Engineer: A tryptophan sits beside an aspartate on a helix of our target, a DNA-binding transcriptional regulator of the ArsR family.

The target sequence is: MASTFAVLADPHRREILDVLRAGERPVNDLVDWLALTQPAVSKHLRVLREAGLVEVRRDAQRRLYRLRAEPLAEVDAWLAPYRRMWERSLDALEERLDGMDG

The starting antibody Fv is: VH: QVQLQQSDAELVKPGASVKISCKASGYTFTSNRMHWVKQKPEQGLEWIGYIDLNSGSTKYNEKFKGKATLTADKSSSTAYMQLNSLTSEDSAVYFCKMGKNDYWGQGTTLTVSS VL: DIVMTQSQKFMSTSLGNRVSVTCKASQNIGTLVAWFQQKPGQSPKTLIYSASTRASGVPDRFTGSGSGTDFTLTINNVQSEDLAEYFCQQGVEDTPTFGGGTKLEIK

In silico complex, binder last:
């Protein structure tokens, strides 16, 4: 099973997730936006589904894909200490700027 | 290089109908959806709708329902847009395009003159 | 509908300069924006999609940036052939909408 980080490294897979963030969609909507072939999009969707980042449901004769955000919590947790480092650096800069005397 | 060939410019009278064609040729396209866009100098670009060249399914901008009718001939990879009840407001350049972010046709100028 | 606003209708610059064309969406659209170039008398050509992905054959001097509601197309080292109108488009809704366009003049 590929890690969430490995799956997200591909820019097309990130683009697919961005499209699905706006709502569930059939494959043809993704092909229409991404300028990729349908087999290429379907292959990316399989990788995303196996990683738990998308799910599929049937709607009559169509398959609708939707974003599953749970695995993204792993990425968010990994980023948290780095985000706090960045925030401390911005706070330190802000204090220097606010401490300037007239 | 453009792979979408649109029909020639049209000059028509108010109240008439016109049918504009767009033929896709020369290679495998990434999308099966042929989109249509209207361009007027003062209005910019407006999306009309699409037709899926494989299934024939369509989607229309509400503004153009009743004005535009999209059809396709899958065997020739040609999409058609019929515009009905023409008025001077329909005078514009009309583009076909494959997919939302792919190739554009060369445009077909429609002039509706009284 | 999502309204795409290009507040500058006209811009003028000189060869070699850097110019930025902006586009604002009426709601958060993530990175689902595309940029098109239309040279005088020609059909539009896709420059950028998904905010920052250059279409095939587009020079490196064209870059896109932004997410959410504020998007920028930057043209570095402006060339004479960049005389064109530039449009943004949102890709979130089934009905795409376009910005009003920005005409770039080169002195």
């Amino acid at each position: 099973m590929a890690s969430t980080f490995a799956v997200l490294a591909d820019p097309h897979r990130r683009e697919i997730l961005d499209v699905l963030r706006a709502g569930e969609r059939p494959v043809n909507d993704l092909v229409d936006w991404l300028a990729l072939t349908q087999p290429a999009v379907s292959k990316h969707l399989r990788v995303l589904r196996e990683a738990g980042l998308v799910e599929v449901r049937r709607d009559a004769q169509r398959r609708l894909y939707r974003l599953r955000a749970e695995p993204l919590a792993e990425v968010d947790a990994w980023l948290a200490p780095y985000r706090r480092m960045w925030e401390r650096s911005l706070d330190a800069l802000e204090e220097r700027l606010d401490g300037m005397d007239g | 290089q453009v792979q979408l060939q649109q029909s020639d410019a049209e000059l028509v009278k108010p109240g008439a109908s016109v049918k504009i064609s767009c033929k896709a040729s020369g290679y495998t396209f990434t999308s099966n959806r042929m989109h249509w866009v209207k361009q007027k100098p003062e209005q910019g670009l407006e999306w009309i709708g699409y037709i899926d060249l494989n299934s024939g399914s369509t989607k229309y901008n509400e503004k153009f329902k009743g004005k535009a009718t999209l059809t396709a001939d899958k065997s020739s990879s040609t999409a058609y847009m019929q515009l009905n009840s023409l008025t001077s407001e329909d005078s514009a350049v009309y583009f076909c395009k494959m997919g939302k972010n792919d190739y554009w046709g060369q445009g077909t100028t429609l002039t509706v003159s009284s | 509908d999502i309204v795409m606003t290009q507040s500058q209708k006209f811009m003028s610059t000189s060869l070699g300069n850097r110019v930025s064309v902006t586009c604002k969406a009426s709601q958060n659209i993530g990175t689902l924006v595309a940029w098109f170039q239309q040279k005088p008398g020609q059909s539009p050509k896709t420059l950028i999609y998904s905010a920052s992905t250059r279409a095939s054959g587009v020079p490196d001097r064209f870059t896109g940036s932004g997410s959410g509601t504020d998007f920028t197309l930057t043209i570095n080292n402006v060339q004479s052939e960049d005389l064109a109108e530039y449009f943004c488009q949102q890709g979130v809704e089934d009905t795409p909408t376009f910005g009003g366009g920005t005409k770039l003049e080169i002195k």

Analyst: Structures and changes in binding are all computed, not measured. HC and LC mark the antibody's heavy- and light-chain residues, numbered sequentially along each chain; unmarked residues are the target's. That pair is Trp33 and Asp32.

Engineer: What do HC G56D and K100Q do alongside LC V33L and A55Y?

Analyst: HC Lys100 makes a backbone hydrogen bond with Asp32 and rests against Trp33, which LC Val33 grazes. The other two lack steady contacts. Predicted binding is essentially unchanged. HC Gln100 adds a hydrogen bond to Asp32, but the start remains the running best.

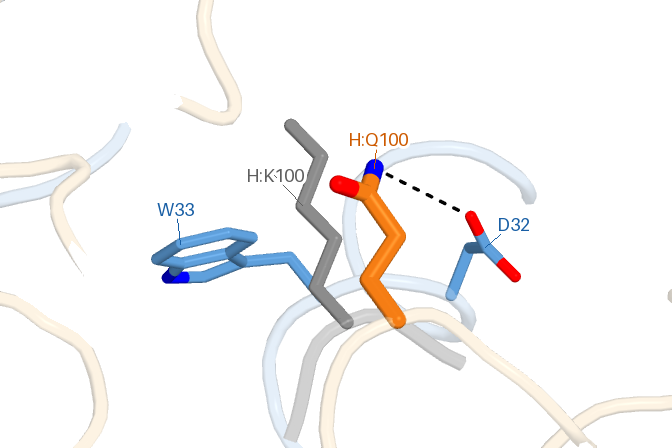
HC K100Q beside Asp32 and Trp33, with the old side chain gray, the new one orange and the target blue. Here and below, any dashes link polar atoms that lie close in one sampled model; some don't hold up in repeat predictions, and the text doesn't count them.

Engineer: And HC G99L with LC G30N, Y49D and V92L?

Analyst: HC Gly99 brushes Asp32 and LC Gly30 brushes Arg21. LC Tyr49 lies against Leu34, and the LC Val92 backbone hydrogen-bonds to Arg25. This mutant is predicted to bind far worse, with no reliable pose. Crowding at a former glycine or loss of the aromatic ring could be responsible.

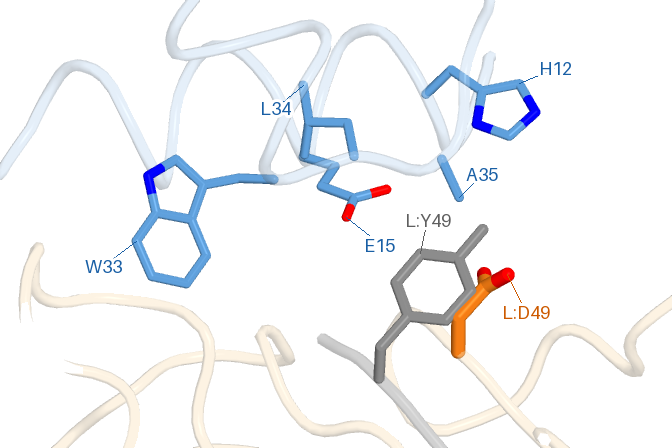
LC Y49D near Glu15, Trp33, Leu34 and Ala35.

Engineer: What about LC L32Y alone?

Analyst: LC Leu32, in CDR-L1, nestles against Asp18, Val19 and Trp33. Tyrosine makes a much poorer predicted binder, and its placement is uncertain. The ring is probably too bulky for that space.

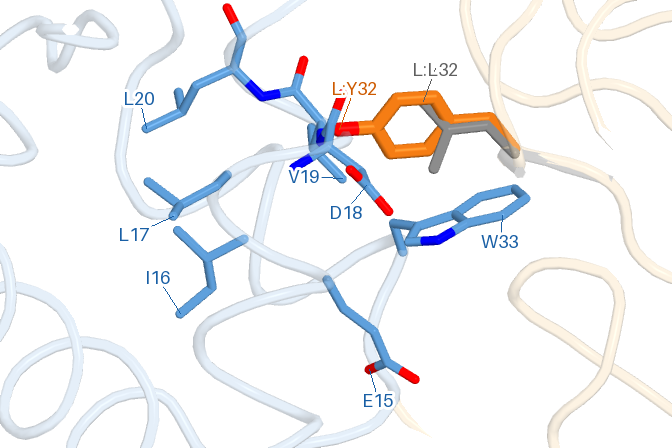
LC L32Y overlaid on the earlier pose, near Asp18, Val19 and Trp33.

Engineer: How does HC H35Y fare?

Analyst: HC His35 leans on Asp32 and hydrogen-bonds to it. The mutant is predicted to bind about as well. Tyrosine keeps both interactions, so either polar ring seems to serve.

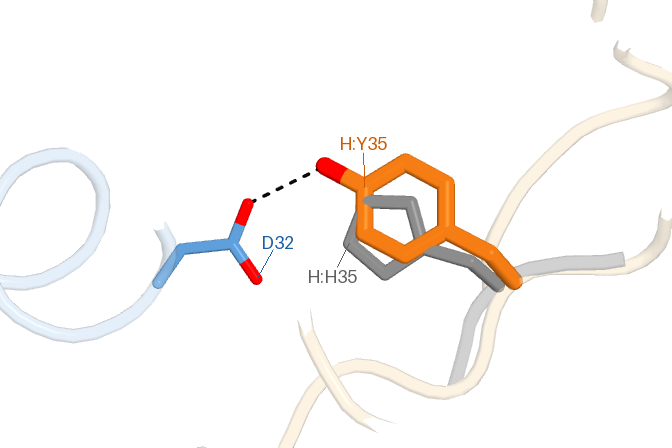
HC H35Y beside Asp32.

Engineer: Suppose HC K100Q and D102R join LC G30D and V33L?

Analyst: HC Lys100 meets Asp32 and Trp33, while HC Asp102 has no lasting contact. LC Gly30 and LC Val33 only skim Arg21 and Trp33, respectively. The combination is predicted to bind far better and becomes the running best, with all four carried forward.

HC Arg102 hydrogen-bonds to the Leu34 backbone and touches Ala35, which HC Thr30 releases. LC Asp30 settles against Arg21 and Ala22, forming a salt bridge with Arg21. HC Gln100 again adds its bond to Asp32. Since HC K100Q and LC V33L appeared earlier without net benefit, the two new charged residues are the likelier contributors.

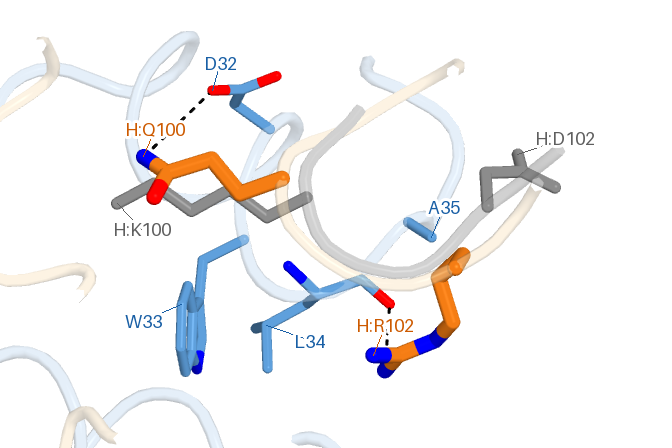
HC K100Q and D102R beside Asp32, Trp33, Leu34 and Ala35.

Engineer: From there, what of HC N32S and R33Y with LC D30E and Q90L?

Analyst: HC Arg33 touches Asn28 and forms salt bridges with Asp29 and Asp32; LC Asp30 pairs with Arg21. HC Asn32 just reaches Val31, and LC Gln90 just reaches Trp33. The result is a far poorer predicted binder without a dependable pose. Removing the positive charge facing the aspartates is a plausible cause, though it isn't isolated.

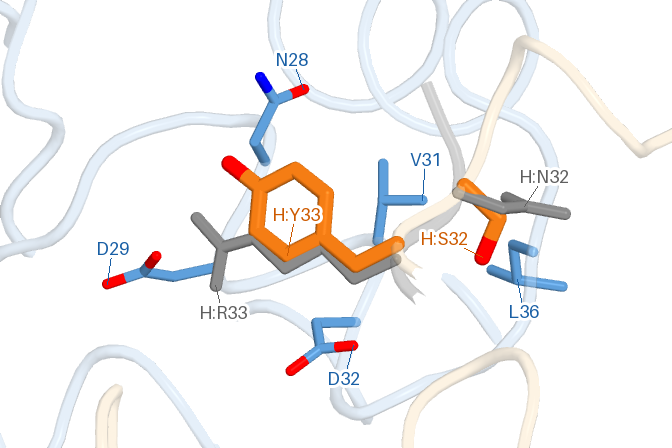
HC R33Y and N32S overlaid on the earlier pose, near Asn28, Asp29 and Asp32.

Engineer: What happens with HC T28D?

Analyst: HC Thr28 has no steady hold on the target. The mutant is predicted to bind much worse and cannot be placed confidently. The contacts don't explain why.

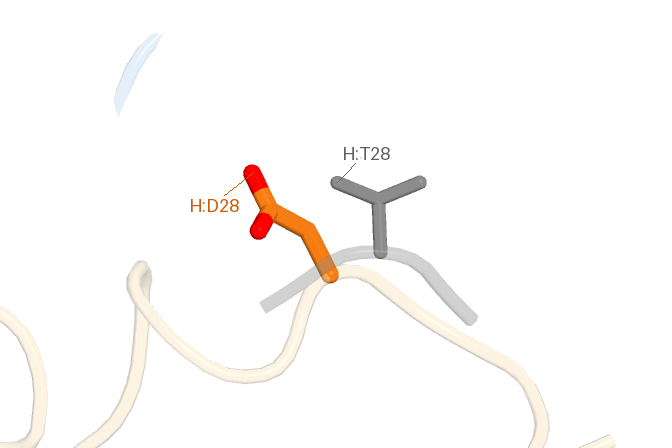
HC T28D overlaid on the earlier pose, with no target residue close enough to draw.

Engineer: And LC T53I?

Analyst: In the running best, LC Thr53 of CDR-L2 only grazes Glu15. Isoleucine gives a better predicted binder and is kept in the new running best. It fits against Glu15, perhaps covering the nonpolar stem of that side chain. HC Arg102 also gains a hydrogen bond to the Leu36 backbone.

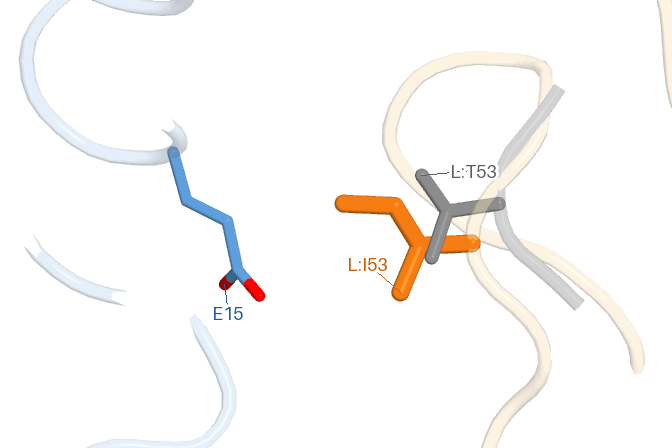
LC T53I beside Glu15.

Engineer: Where does HC N101D lead?

Analyst: HC Asn101 rests on Trp33 and hydrogen-bonds to its backbone. With aspartate, the design is predicted to bind far worse, and no trustworthy pose emerges. The shape is similar, but aspartate probably cannot donate that hydrogen bond, and it brings negative charge to an acidic surface.

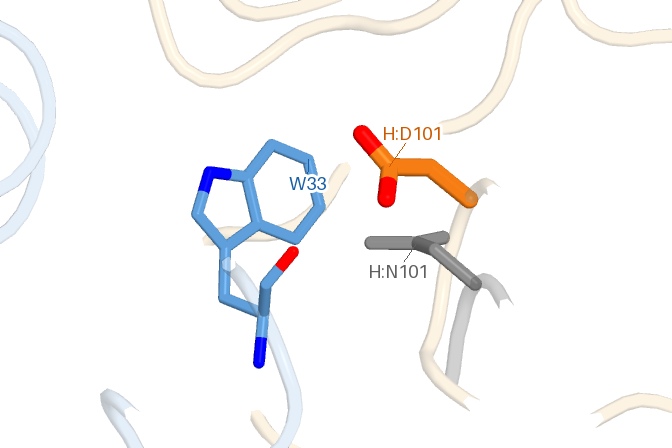
HC N101D beside Trp33.

Engineer: What about HC S31T?

Analyst: HC Ser31 now makes only glancing contact with Val31. Predicted binding stays level. Threonine skims Val31 and Asp32, while LC Val92 loses its backbone bond to Arg25, so that bond may be dispensable. Serine stays.

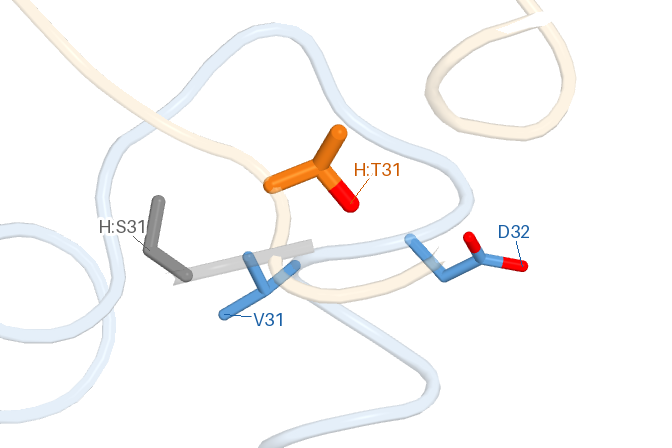
HC S31T near Val31 and Asp32, with the old binder overlaid on the new pose.

Engineer: How about LC D30S?

Analyst: LC Asp30 sits against Arg21 and Ala22 and forms the salt bridge to Arg21. This mutant is a much poorer predicted binder. Serine still hydrogen-bonds to Arg21, and its neighbors trade contacts, gaining some with Asp18 and Glu15. A neutral hydrogen bond apparently cannot replace the charge pair.

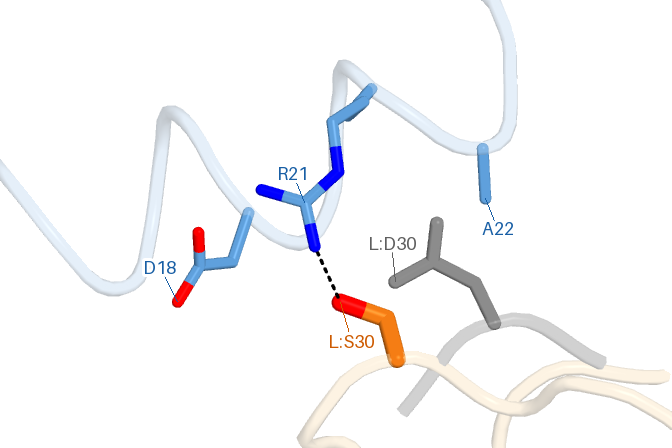
LC D30S near Asp18, Arg21 and Ala22.

Engineer: And HC Q100K and R102S together with LC D30G and T31I?

Analyst: HC Gln100 engages Asp32 and Trp33, and HC Arg102 holds the loop from Leu34 to Leu36. LC Asp30 pairs with Arg21, which LC Thr31 brushes. Together they are predicted to bind far worse. HC Lys100 keeps the backbone bond to Asp32 but loses the additional one, while HC Ser102 and LC Gly30 disengage. LC Ile31 picks up Asp18. Given the LC D30S result, the missing salt bridge is a likely contributor.

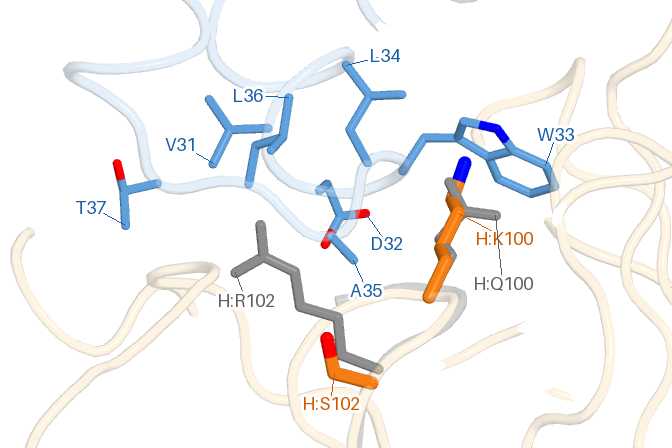
HC Q100K and R102S along the stretch from Val31 to Thr37.

Engineer: What does LC L33A do?

Analyst: LC Leu33 hardly reaches Trp33. Alanine is an equivalent predicted binder and isn't adopted. It grazes Trp33 too, suggesting size matters little here, although HC Arg102 loses its bond to the Leu34 backbone.

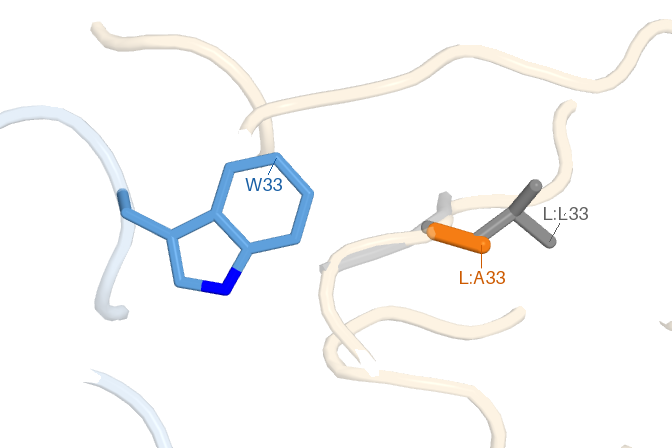
LC L33A near Trp33.

Engineer: What if HC T28D and R102S come with LC L33V and V92L?

Analyst: HC Thr28 stands clear of the target, HC Arg102 grips the loop, LC Leu33 skims Trp33, and LC Val92 bonds to Arg25 through its backbone. The mutant is predicted to bind about the same, so the running best stands. LC Leu92 keeps the backbone bond, but HC Ser102 has no steady contact. Arginine is therefore not always needed there, and HC T28D is tolerated in this company, for reasons the contacts don't reveal.

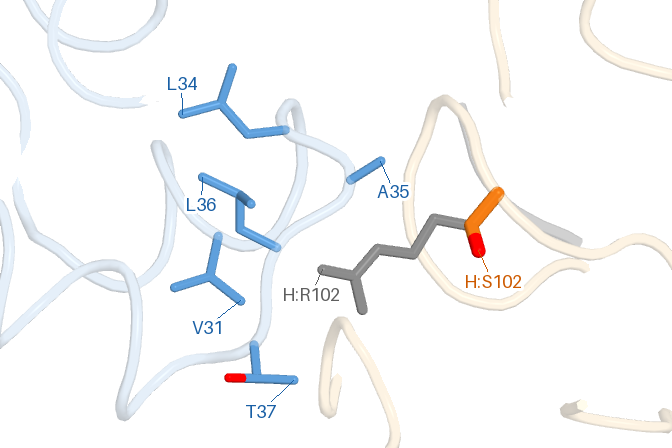
HC R102S near Leu34, Ala35 and Leu36.

Engineer: How does HC R33S fare with LC T31S, L32F and Y49L?

Analyst: HC Arg33 pairs with Asp29 and Asp32, and LC Thr31 grazes Arg21. LC Leu32 now fits against Val19, Ala22 and Trp33, while LC Tyr49 touches and hydrogen-bonds to Glu15. This is a far poorer predicted binder, with no settled pose. Lost salt bridges, another ring at LC position 32 or the missing tyrosine could each contribute.

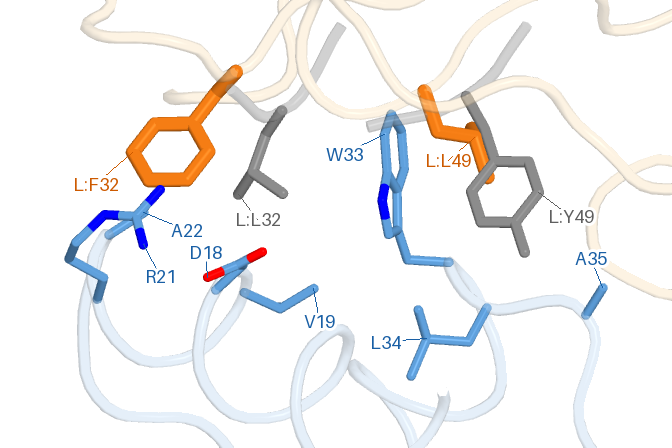
LC L32F and Y49L overlaid on the earlier pose, near Val19, Ala22, Trp33 and Leu34.

Engineer: And HC R33L, D52E and R102L with LC S50A?

Analyst: HC Arg33 faces the aspartates, HC Asp52 brushes Asn28, HC Arg102 holds the loop, and LC Ser50 hydrogen-bonds to Trp33. The mutant is predicted to bind much worse, and its pose is unresolved. Several polar partners vanish together, so no single substitution can be blamed.

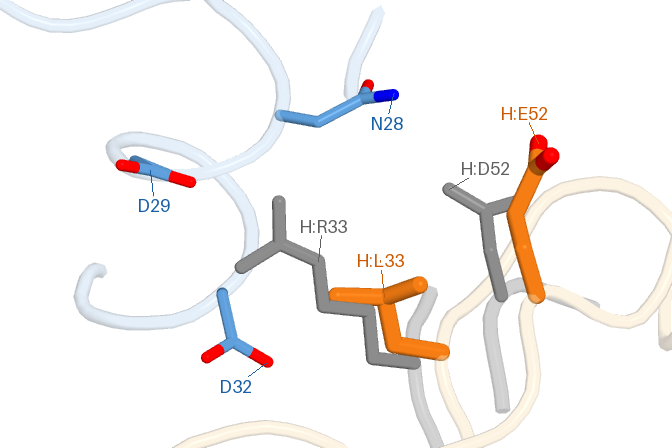
HC R33L and D52E overlaid on the earlier pose, near Asn28, Asp29 and Asp32.

Engineer: What about HC R102L by itself?

Analyst: HC Arg102 hydrogen-bonds to the backbone of Leu34 and Leu36 and lies against Ala35 and Leu36. Leucine yields a far poorer predicted binder. It keeps the packing but loses those bonds, and LC Tyr49 gives up its bond to Glu15 while contacting Leu34 and Ala35. Since serine was tolerated in one combination, the trouble may be nonpolar bulk covering polar backbone atoms.

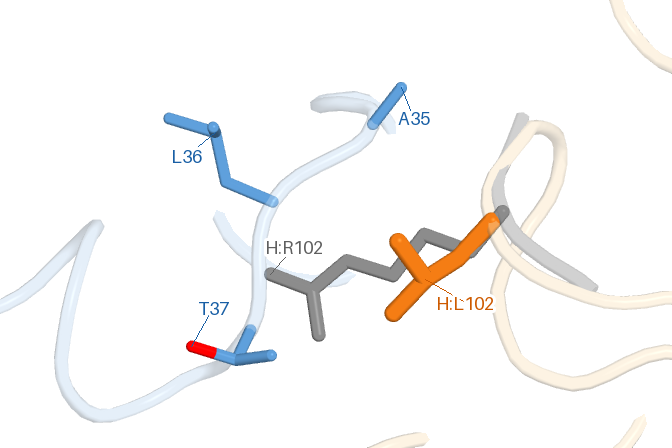
HC R102L near Ala35, Leu36 and Thr37, with the old binder overlaid on the new pose.

Engineer: And HC Q100D?

Analyst: HC Gln100 hydrogen-bonds to Asp32, including backbone to backbone, and rests against Trp33. Aspartate here is predicted to bind far worse, leaving no credible pose. Lysine and glutamine both fit, so repulsion from Asp32 is the likely reason.

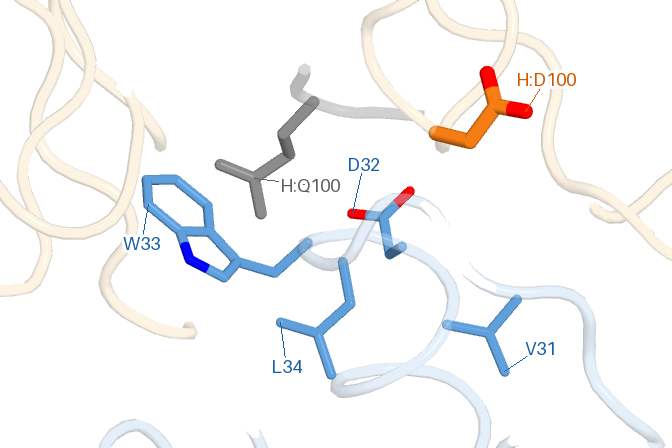
HC Q100D overlaid on the earlier pose, near Asp32 and Trp33.

Engineer: Which design comes out best overall?

Analyst: The one carrying HC K100Q and D102R with LC G30D, V33L and T53I. It is predicted to bind far better than the start, with a confidently modelled interface.

Its sequence is: VH: QVQLQQSDAELVKPGASVKISCKASGYTFTSNRMHWVKQKPEQGLEWIGYIDLNSGSTKYNEKFKGKATLTADKSSSTAYMQLNSLTSEDSAVYFCKMGQNRYWGQGTTLTVSS VL: DIVMTQSQKFMSTSLGNRVSVTCKASQNIDTLLAWFQQKPGQSPKTLIYSASIRASGVPDRFTGSGSGTDFTLTINNVQSEDLAEYFCQQGVEDTPTFGGGTKLEIK

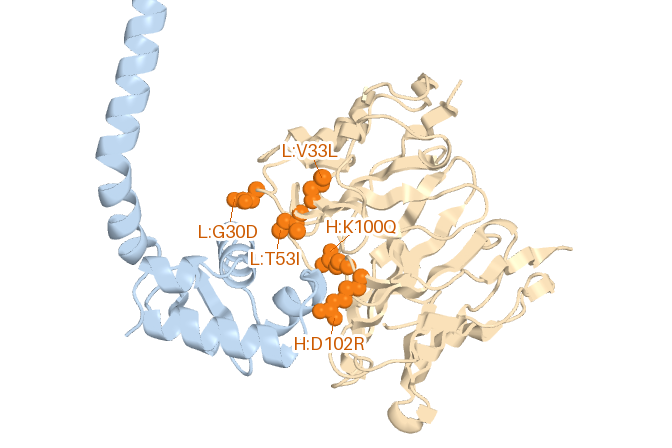
The final complex, with the target pale blue, the antibody pale orange and the changed side chains as orange spheres.

Engineer: So what does this target want from a binder?

Analyst: The predictions favor hydrogen-bond donors around Asp32 and Trp33: histidine or tyrosine at HC 35, glutamine or lysine at HC 100, and asparagine at HC 101. They favor opposite charges, with LC Asp30 against Arg21 and HC Arg33 against Asp29 and Asp32, although that arginine is only ever replaced alongside other substitutions. Leucine at LC 32 suits the space between Val19 and Trp33, isoleucine at LC 53 suits Glu15, and arginine at HC 102 suits the loop backbone without being indispensable. They disfavor aspartate at HC 100 or 101, an aromatic ring at LC 32, leucine at HC 102, and losing the negative charge at LC 30.